# Editing an antibody Fv against an Eggerthellaceae response regulator

The target is a response regulator transcription factor from Eggerthellaceae, possibly a single domain of it.

Target sequence: SRDRRGERDLEARVCLAAARYKLSPREQEVLAIWATGHTGAYIEKQLFISKNTVKTHLNHIYAKTKTANREELLELLEALDEQS

Starting Fv: VH: QVQLQQSGAELSKPGASVKMSCKASGYTSLVEYIHWIKQRPGQGLEWIGYINLYKGRTEYNQNFKDKATLTADKSSSTAYMELSSLTSEDSAVYYCARLGSTDDYWGQGTTLTVSS VL: DIQLTQSPSSLAVSAGDNVTMSCKSSQSLDYGDEAPILLAWYQQKPGQSPKLLIYWADTRASGVPDRFTGSGSGTDFTLTISRVQVEDLAIYYCHQSLSGYTFGGGTKLEIK

Predicted starting complex, target first:
Amino acid sequence: SRDRRGERDLEARVCLAAARYKLSPREQEVLAIWATGHTGAYIEKQLFISKNTVKTHLNHIYAKTKTANREELLELLEALDEQS
Amino acid sequence: QVQLQQSGAELSKPGASVKMSCKASGYTSLVEYIHWIKQRPGQGLEWIGYINLYKGRTEYNQNFKDKATLTADKSSSTAYMELSSLTSEDSAVYYCARLGSTDDYWGQGTTLTVSS
Amino acid sequence: DIQLTQSPSSLAVSAGDNVTMSCKSSQSLDYGDEAPILLAWYQQKPGQSPKLLIYWADTRASGVPDRFTGSGSGTDFTLTISRVQVEDLAIYYCHQSLSGYTFGGGTKLEIK
Repeated sequence: SRDRRGERDLEARVCLAAARYKLSPREQEVLAIWATGHTGAYIEKQLFISKNTVKTHLNHIYAKTKTANREELLELLEALDEQS
Repeated sequence: QVQLQQSGAELSKPGASVKMSCKASGYTSLVEYIHWIKQRPGQGLEWIGYINLYKGRTEYNQNFKDKATLTADKSSSTAYMELSSLTSEDSAVYYCARLGSTDDYWGQGTTLTVSS
Repeated sequence: DIQLTQSPSSLAVSAGDNVTMSCKSSQSLDYGDEAPILLAWYQQKPGQSPKLLIYWADTRASGVPDRFTGSGSGTDFTLTISRVQVEDLAIYYCHQSLSGYTFGGGTKLEIK
């Protein structure tokens, strides 16, 4: 969504995911964009990285979080805010 | 690492219900999806649904939403599947599985026989 | 709902042959050029649970011999087994996790 509160909440959850699942700084940046529904091509342009590099980061994110798709990643991110 | 241990074989009569279990160990994620898959003798794999082991959220194949009920006990890390109004068509091996993007873990299967 | 159609339903070959089997999706599984294609192949040997063979359309799971090759994009996917071994006797299933979770009907490989 375009709500500024929603953007801040997503950024915080991505940060928590990066800490918990040991994502690299680049993987964290990729996850933040990927979780908004944008394409890999969009990530290439926003982060100035190659097609293969985006694929490598997404592969690592899926492997480290043990999620099968973007929907599972989003549910994971939502669950992190509930963790005490 | 991740291990899925399923309950033993079941013999049931038509019209009854049965509840089988899948105990997970070695999980490290906040969202642990346990999938259930049906395989009738000599036939392929049918996805039944999944349950998030710790949050209890479920998703079902529409063909099974009136047949299967998925529940979980997070204190014991155990997922359950209950099959209702049994018929001979429910005779199958039922697997629980963790289907990650790069790895998979399957239980050994629970054989259900519904005898008339 | 995404349907996966596998062909052929079965085939029999001699050890050493090369084989190819098909998985066709009712809709495109591409999400973008850089995104993983969420199409997997599973192998199920007689009396065993299924086991992941290929993920992201073309990437071999850990321990899978390089004679197993996945390829394809869009709606058309292929599993190729070069120089088939006796231990490759199994049913092979494709699986998608882009929208819902769907298995194909399977391709049974027999060794003459």

The heavy chain faces an acidic helix bearing Glu72, Glu75 and Glu82, and the loop from Lys66 to Asn69. The light chain reaches across Trp34, Lys51, Asn59 and Tyr62. Binder residues are labelled heavy or light and numbered sequentially along each chain; unlabelled residues are the target's.

All structures and effects here are a model's predictions, plausible but untested by experiment. Each mutant is compared with the reference, the best design so far.

## Heavy S101L and heavy T102F

In CDR-H3, heavy Ser101 hydrogen-bonds to the Thr67 backbone and touches Ala68, while heavy Thr102 rests on Ala63. The mutant scores below the reference. The leucine meets Tyr62 and the phenylalanine Asn59 and Ala63, but the backbone bond is gone. The added bulk may fit this loop poorly.

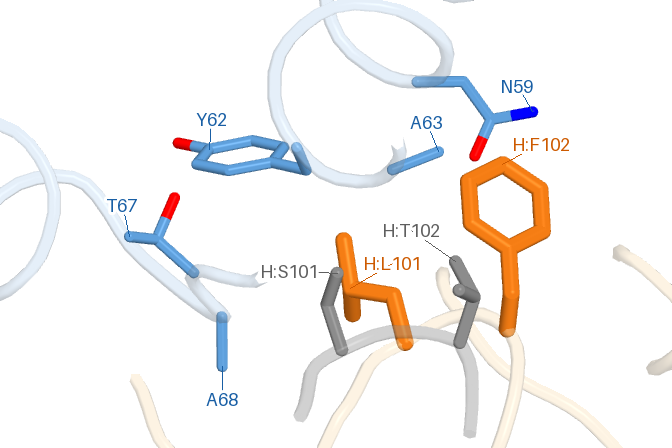
Heavy S101L and T102F near Tyr62, Ala63 and Thr67, with old side chains gray, new ones orange and target residues blue. Here and below, any dashes link polar atoms that lie close in one sampled model; some don't hold up in repeat predictions, and the text doesn't count them.

## Heavy Y33K and heavy R57F

Heavy Tyr33 lies against Glu72 and hydrogen-bonds to Glu75, which also pairs with heavy Arg57 of CDR-H2. Predicted affinity is lower. The lysine forms a salt bridge to Glu75, but the phenylalanine finds no lasting partner. Relocating the positive charge apparently fails to replace the original network.

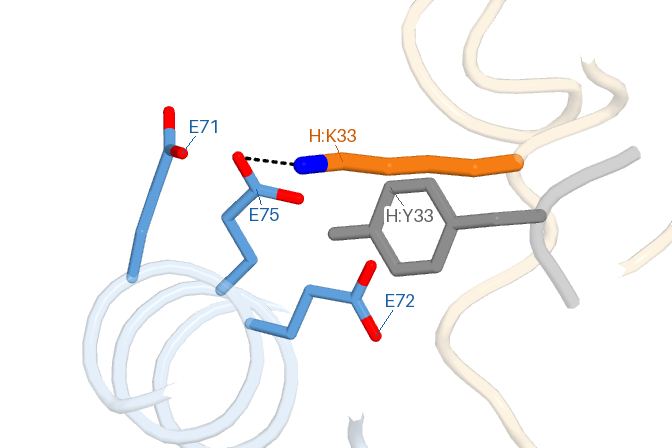
Heavy Y33K beside Glu71, Glu72 and Glu75.

## Heavy L30I and heavy K55R

Heavy Leu30 in CDR-H1 contacts Arg20 and Leu80, and heavy Lys55 in CDR-H2 pairs with Glu82. The mutant comes out ahead in the prediction and becomes the reference. The isoleucine settles against Leu76, Ala79, Leu80 and Gln83, while the arginine's broad guanidinium group engages Glu75, Glu78 and Glu82. Either closer packing or wider charge pairing could be responsible.

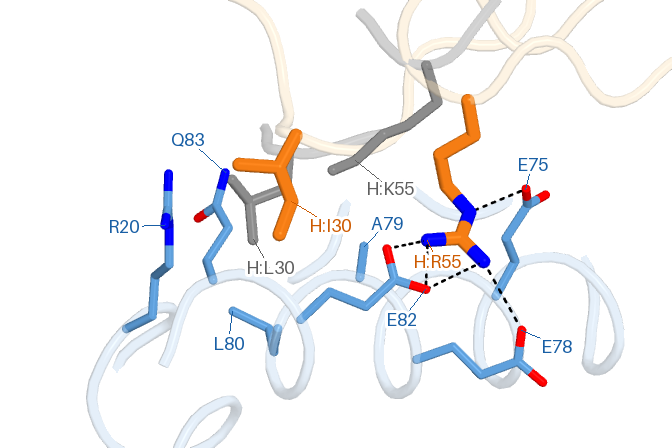
Heavy L30I and K55R near Glu75, Glu78, Ala79, Leu80 and Glu82.

## Heavy G100T and light S97M

Heavy Gly100 only grazes Ala68, and light Ser97 in CDR-L3 bonds through its backbone to Asn69. Together the edits are expected to enhance affinity, and both are carried forward. The threonine leans on Lys66; the methionine keeps the backbone bond and covers Ala68. Filling space around this loop seems to outweigh light Tyr31 losing Arg70.

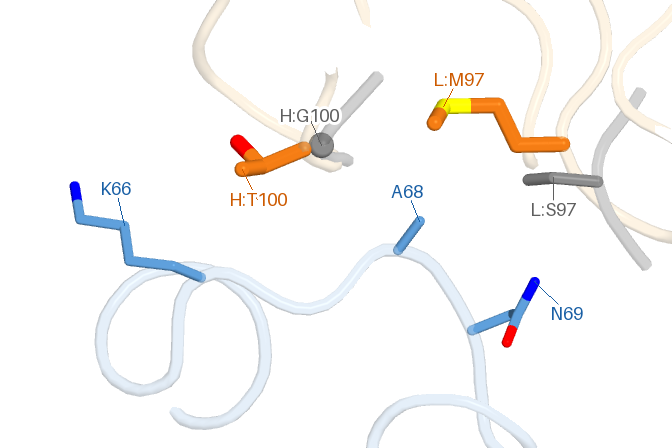
Heavy G100T and light S97M around Lys66, Ala68 and Asn69.

## Heavy N52K and heavy T100L

Heavy Asn52 hydrogen-bonds to Glu75, and heavy Thr100 touches Lys66. Predicted affinity is far lower. The leucine extends to Thr67 and the lysine pairs with Glu75, but heavy Arg57 loses Glu75 and heavy Arg55 loses Glu78. Another cation may simply compete with the arginines, although the leucine could share the blame.

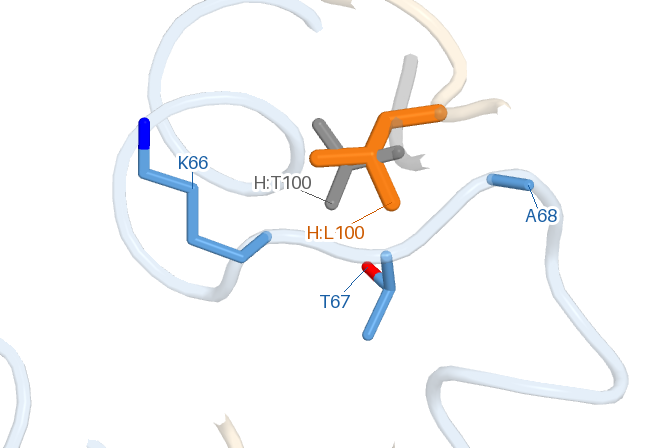
Heavy T100L beside Lys66, Thr67 and Ala68.

## Heavy T100G and light E34G

Heavy Thr100 gives up the side chain that meets Lys66. Light Glu34, in CDR-L1, sits against Gly40, Lys51, Val54 and the like-charged Glu44. This mutant falls well behind in the prediction. Both glycines make only glancing contact, so lost packing and looser loops probably cost more than relieving the repulsion returns.

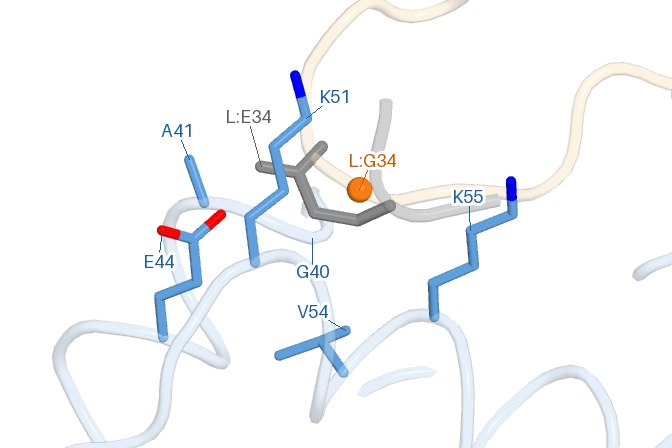
Light E34G near Gly40, Glu44, Lys51 and Val54.

## Light A35V and light P36S

Further along CDR-L1, light Ala35 touches Trp34 and light Pro36 touches Tyr62. Predicted affinity is essentially unchanged, and the reference stands. The valine turns to Lys51, the serine merely brushes Trp34, and heavy Ser101 takes up Tyr62. The contacts seem to be redistributed without net gain.

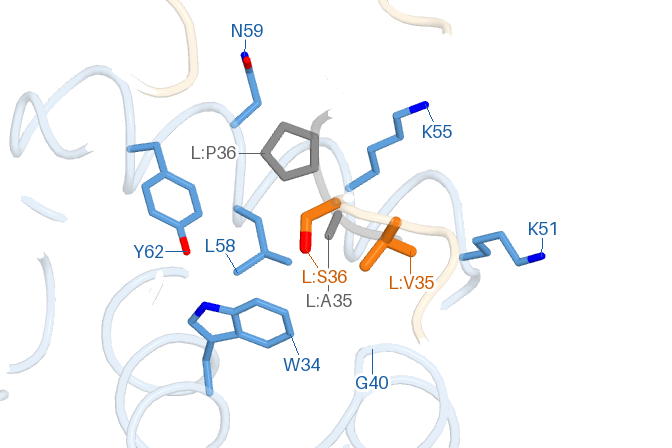
Light A35V and P36S near Trp34, Lys51 and Tyr62.

## Heavy Y33G and light P36Q

These edits remove the heavy Tyr33 ring from Glu72 and Glu75 and replace light Pro36 beside Tyr62. The mutant scores level with the reference and is not kept. The Fv shifts on the target: heavy Tyr50 takes over Glu72, and the glutamine touches Trp34 and hydrogen-bonds to Tyr62. These contacts may compensate for the missing ring.

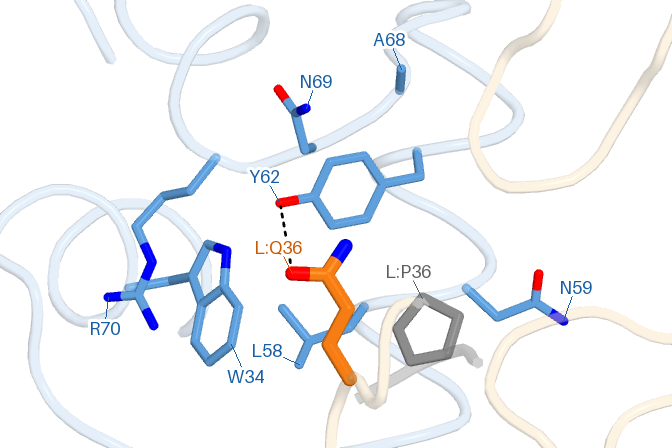
Light P36Q near Trp34 and Tyr62.

## Heavy R57L and light E34I

In the reference, heavy Arg57 pairs with Glu71 and Glu75, and light Glu34 lies by Lys51 and Glu44. The double edit is expected to reduce affinity sharply. The isoleucine retains Gly40, Lys51 and Val54, but the leucine scarcely reaches Glu75, and heavy Tyr33 loses its hydrogen bond there. Nonpolar side chains seem ill suited to at least one of these charged patches.

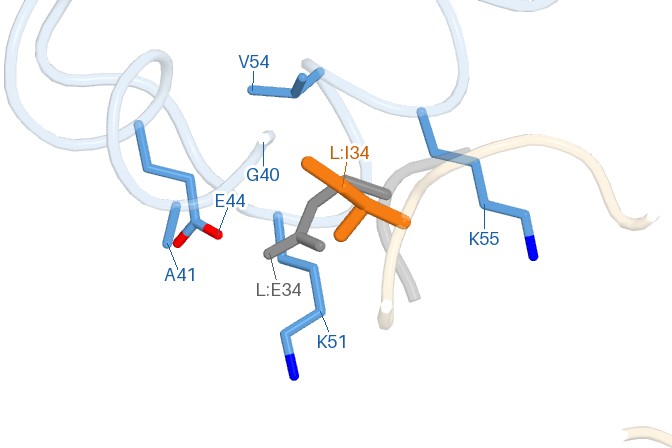
Light E34I near Gly40, Lys51 and Val54.

## Light L38F and light W56H

Light Leu38 contacts Asn69, and light Trp56 in CDR-L2 contacts Asn59. The prediction hardly moves, so neither edit is retained. The phenylalanine adds Tyr62 and Ala68, and the histidine hydrogen-bonds to Asn59. A smaller ring at light 56 and reduced packing by light Glu34 may offset these gains.

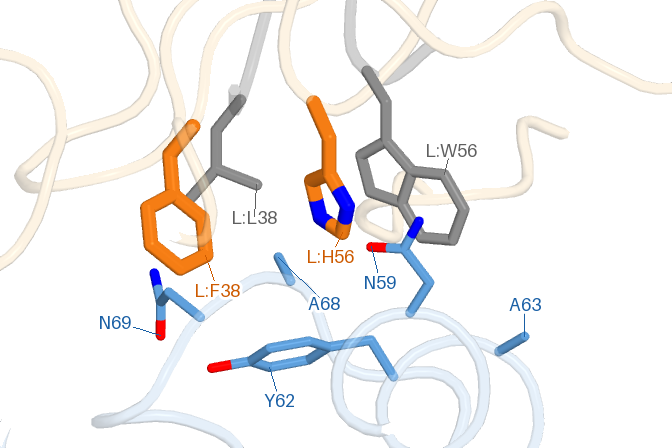
Light L38F and W56H near Asn59, Tyr62, Ala68 and Asn69.

## Heavy R98W and heavy S101K

Heavy Arg98 and heavy Ser101 hydrogen-bond to the backbones of Lys66 and Thr67, respectively. The mutant scores far below the reference. The tryptophan touches Lys66 without the bond; the lysine meets Tyr62 and Ala68 and bonds to Thr67 through its own backbone. Losing the arginine's bond, or placing a long cation near Lys66, could explain the drop.

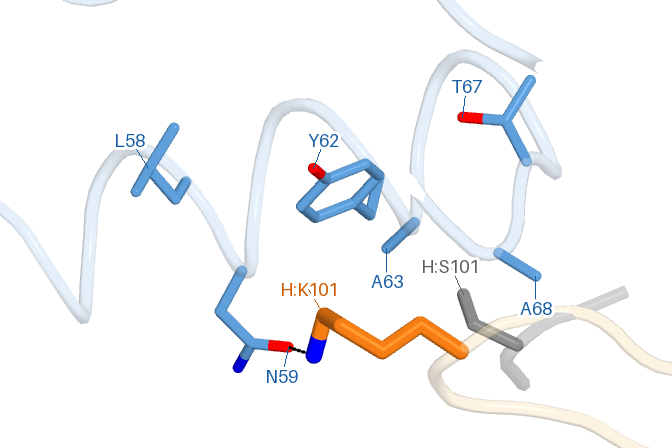
Heavy S101K near Tyr62, Thr67 and Ala68.

## Heavy S29V and heavy R55K

Heavy Ser29 skims Tyr21, while heavy Arg55 spans Glu75, Glu78 and Glu82. Predicted affinity stays about the same, as does the reference. The valine makes no stable contact and the lysine keeps only Glu82, though heavy Tyr54 gains Ala79 and Glu82. The arginine's extra salt bridges therefore may not be essential.

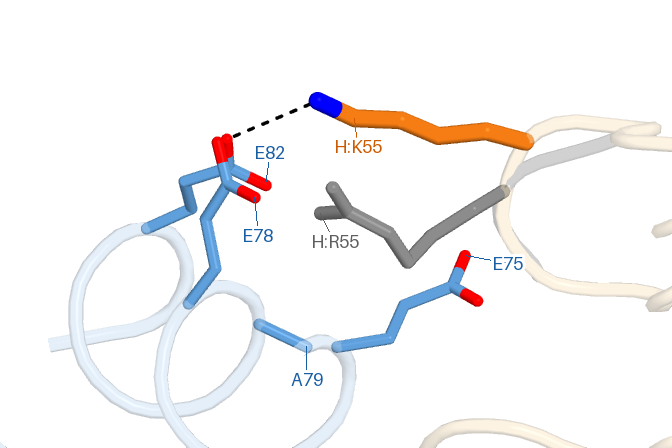
Heavy R55K beside Glu75, Glu78 and Glu82.

## Heavy S29W and light W56Y

Heavy Ser29 sits at the rim by Tyr21, and light Trp56 lies on Asn59. The mutant comes out far behind in the prediction. The new tryptophan reaches Tyr21 and Lys66, and the tyrosine still covers Asn59. These contacts do not explain the loss.

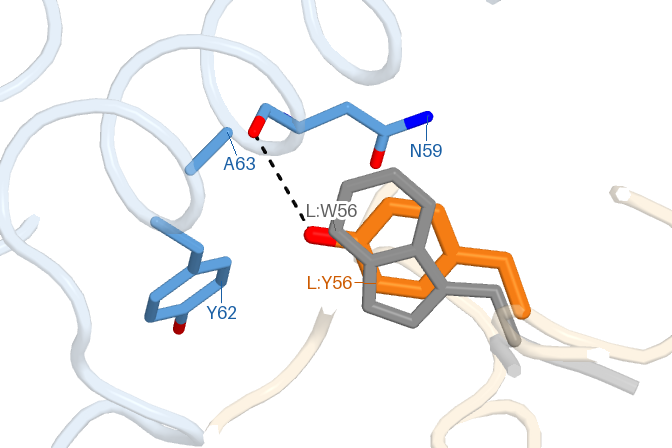
Light W56Y near Asn59, Tyr62 and Ala63.

## Heavy R57Y and light D33Y

Both old residues form salt bridges, heavy Arg57 with Glu71 and Glu75 and light Asp33 with Lys51. Predicted affinity is much lower. The heavy tyrosine rests on Glu75, while the light one hardly touches Gly40. Rings probably cannot substitute for the lost charge pairs. Every mutant lacking heavy Arg57 has fallen behind, though each carries a second edit.

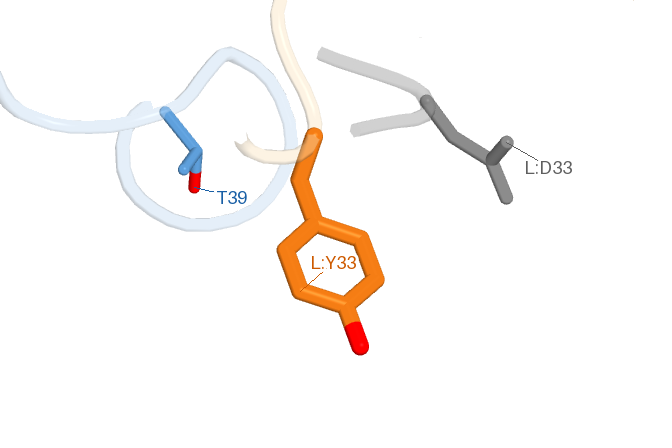
Light D33Y near Thr39, with the old binder laid onto the new pose.

## Heavy S101A and light P36V

Heavy Ser101 bonds to the Thr67 backbone, and light Pro36 rests on Tyr62. The mutant scores above the reference and replaces it. The alanine nestles against Tyr62 and Ala68 with a backbone-to-backbone bond to Thr67, and the valine moves onto Trp34. Lysine made the same contacts at heavy 101, so small size may matter, but both mutants contain another edit.

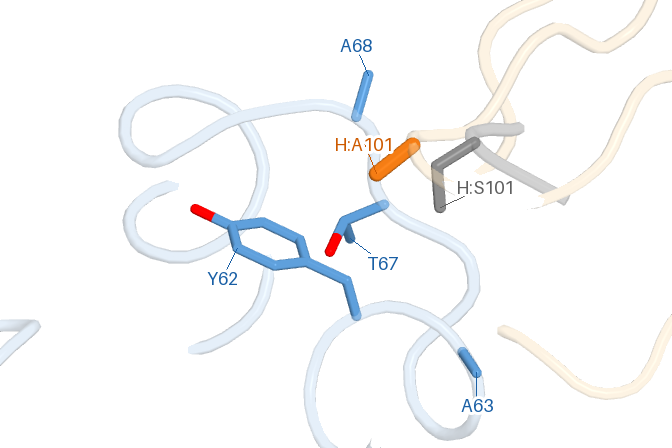
Heavy S101A near Tyr62, Thr67 and Ala68.

## Heavy S29Y and light Y31E

Heavy Ser29 lightly touches Tyr21, Thr65 and Leu76; light Tyr31 lies against Trp34 and Arg70 and bonds to the latter's backbone. No clear change in affinity is predicted, and the edits are dropped. The glutamate preserves those contacts and adds a hydrogen bond to Tyr62. The tyrosine reaches Tyr21 and Lys66 as tryptophan did, suggesting that these rim contacts alone decide little.

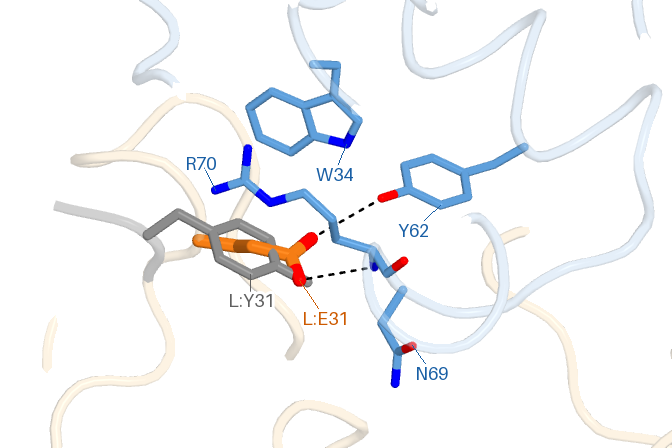
Light Y31E near Trp34, Tyr62 and Arg70.

## The resulting design

The best design carries heavy L30I, K55R, G100T and S101A with light P36V and S97M. It scores far above the starting Fv, and its interface is modelled with confidence.

Final Fv: VH: QVQLQQSGAELSKPGASVKMSCKASGYTSIVEYIHWIKQRPGQGLEWIGYINLYRGRTEYNQNFKDKATLTADKSSSTAYMELSSLTSEDSAVYYCARLTATDDYWGQGTTLTVSS VL: DIQLTQSPSSLAVSAGDNVTMSCKSSQSLDYGDEAVILLAWYQQKPGQSPKLLIYWADTRASGVPDRFTGSGSGTDFTLTISRVQVEDLAIYYCHQMLSGYTFGGGTKLEIK

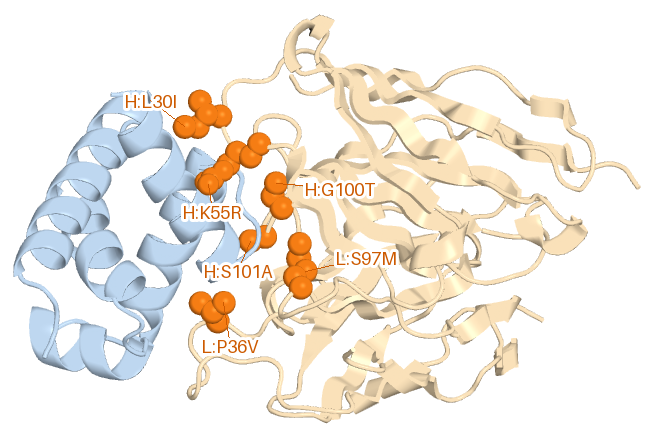
The final complex, with the target pale blue, the binder pale orange and side chains that differ from the start as orange spheres.

## What this target wants

Because the edits come in pairs, preferences at single positions remain inferences. On the acidic helix, the predictions favor arginine at heavy 57, arginine or lysine at heavy 55, and the neutral donors heavy Tyr33 and Asn52 around Glu75. Isoleucine at heavy 30 suits the nonpolar patch at Ala79 and Leu80.

Around the Lys66 to Asn69 loop, they favor backbone hydrogen bonds and close packing: heavy Arg98, a compact heavy Thr100, a small heavy Ala101 and a flexible light Met97, with light Tyr101 bonding to Asn69 and Glu72. Elsewhere on the light chain, they favor acidic residues at 33 and 34 near Lys51, valine at 36 against Trp34, and tryptophan at 56 over Asn59 and Tyr62.

The predictions argue against trading these charged residues for nonpolar ones or glycine, crowding more cations around Glu75, and putting long side chains at heavy 101. Large rings at heavy 29 add contacts with no predicted benefit.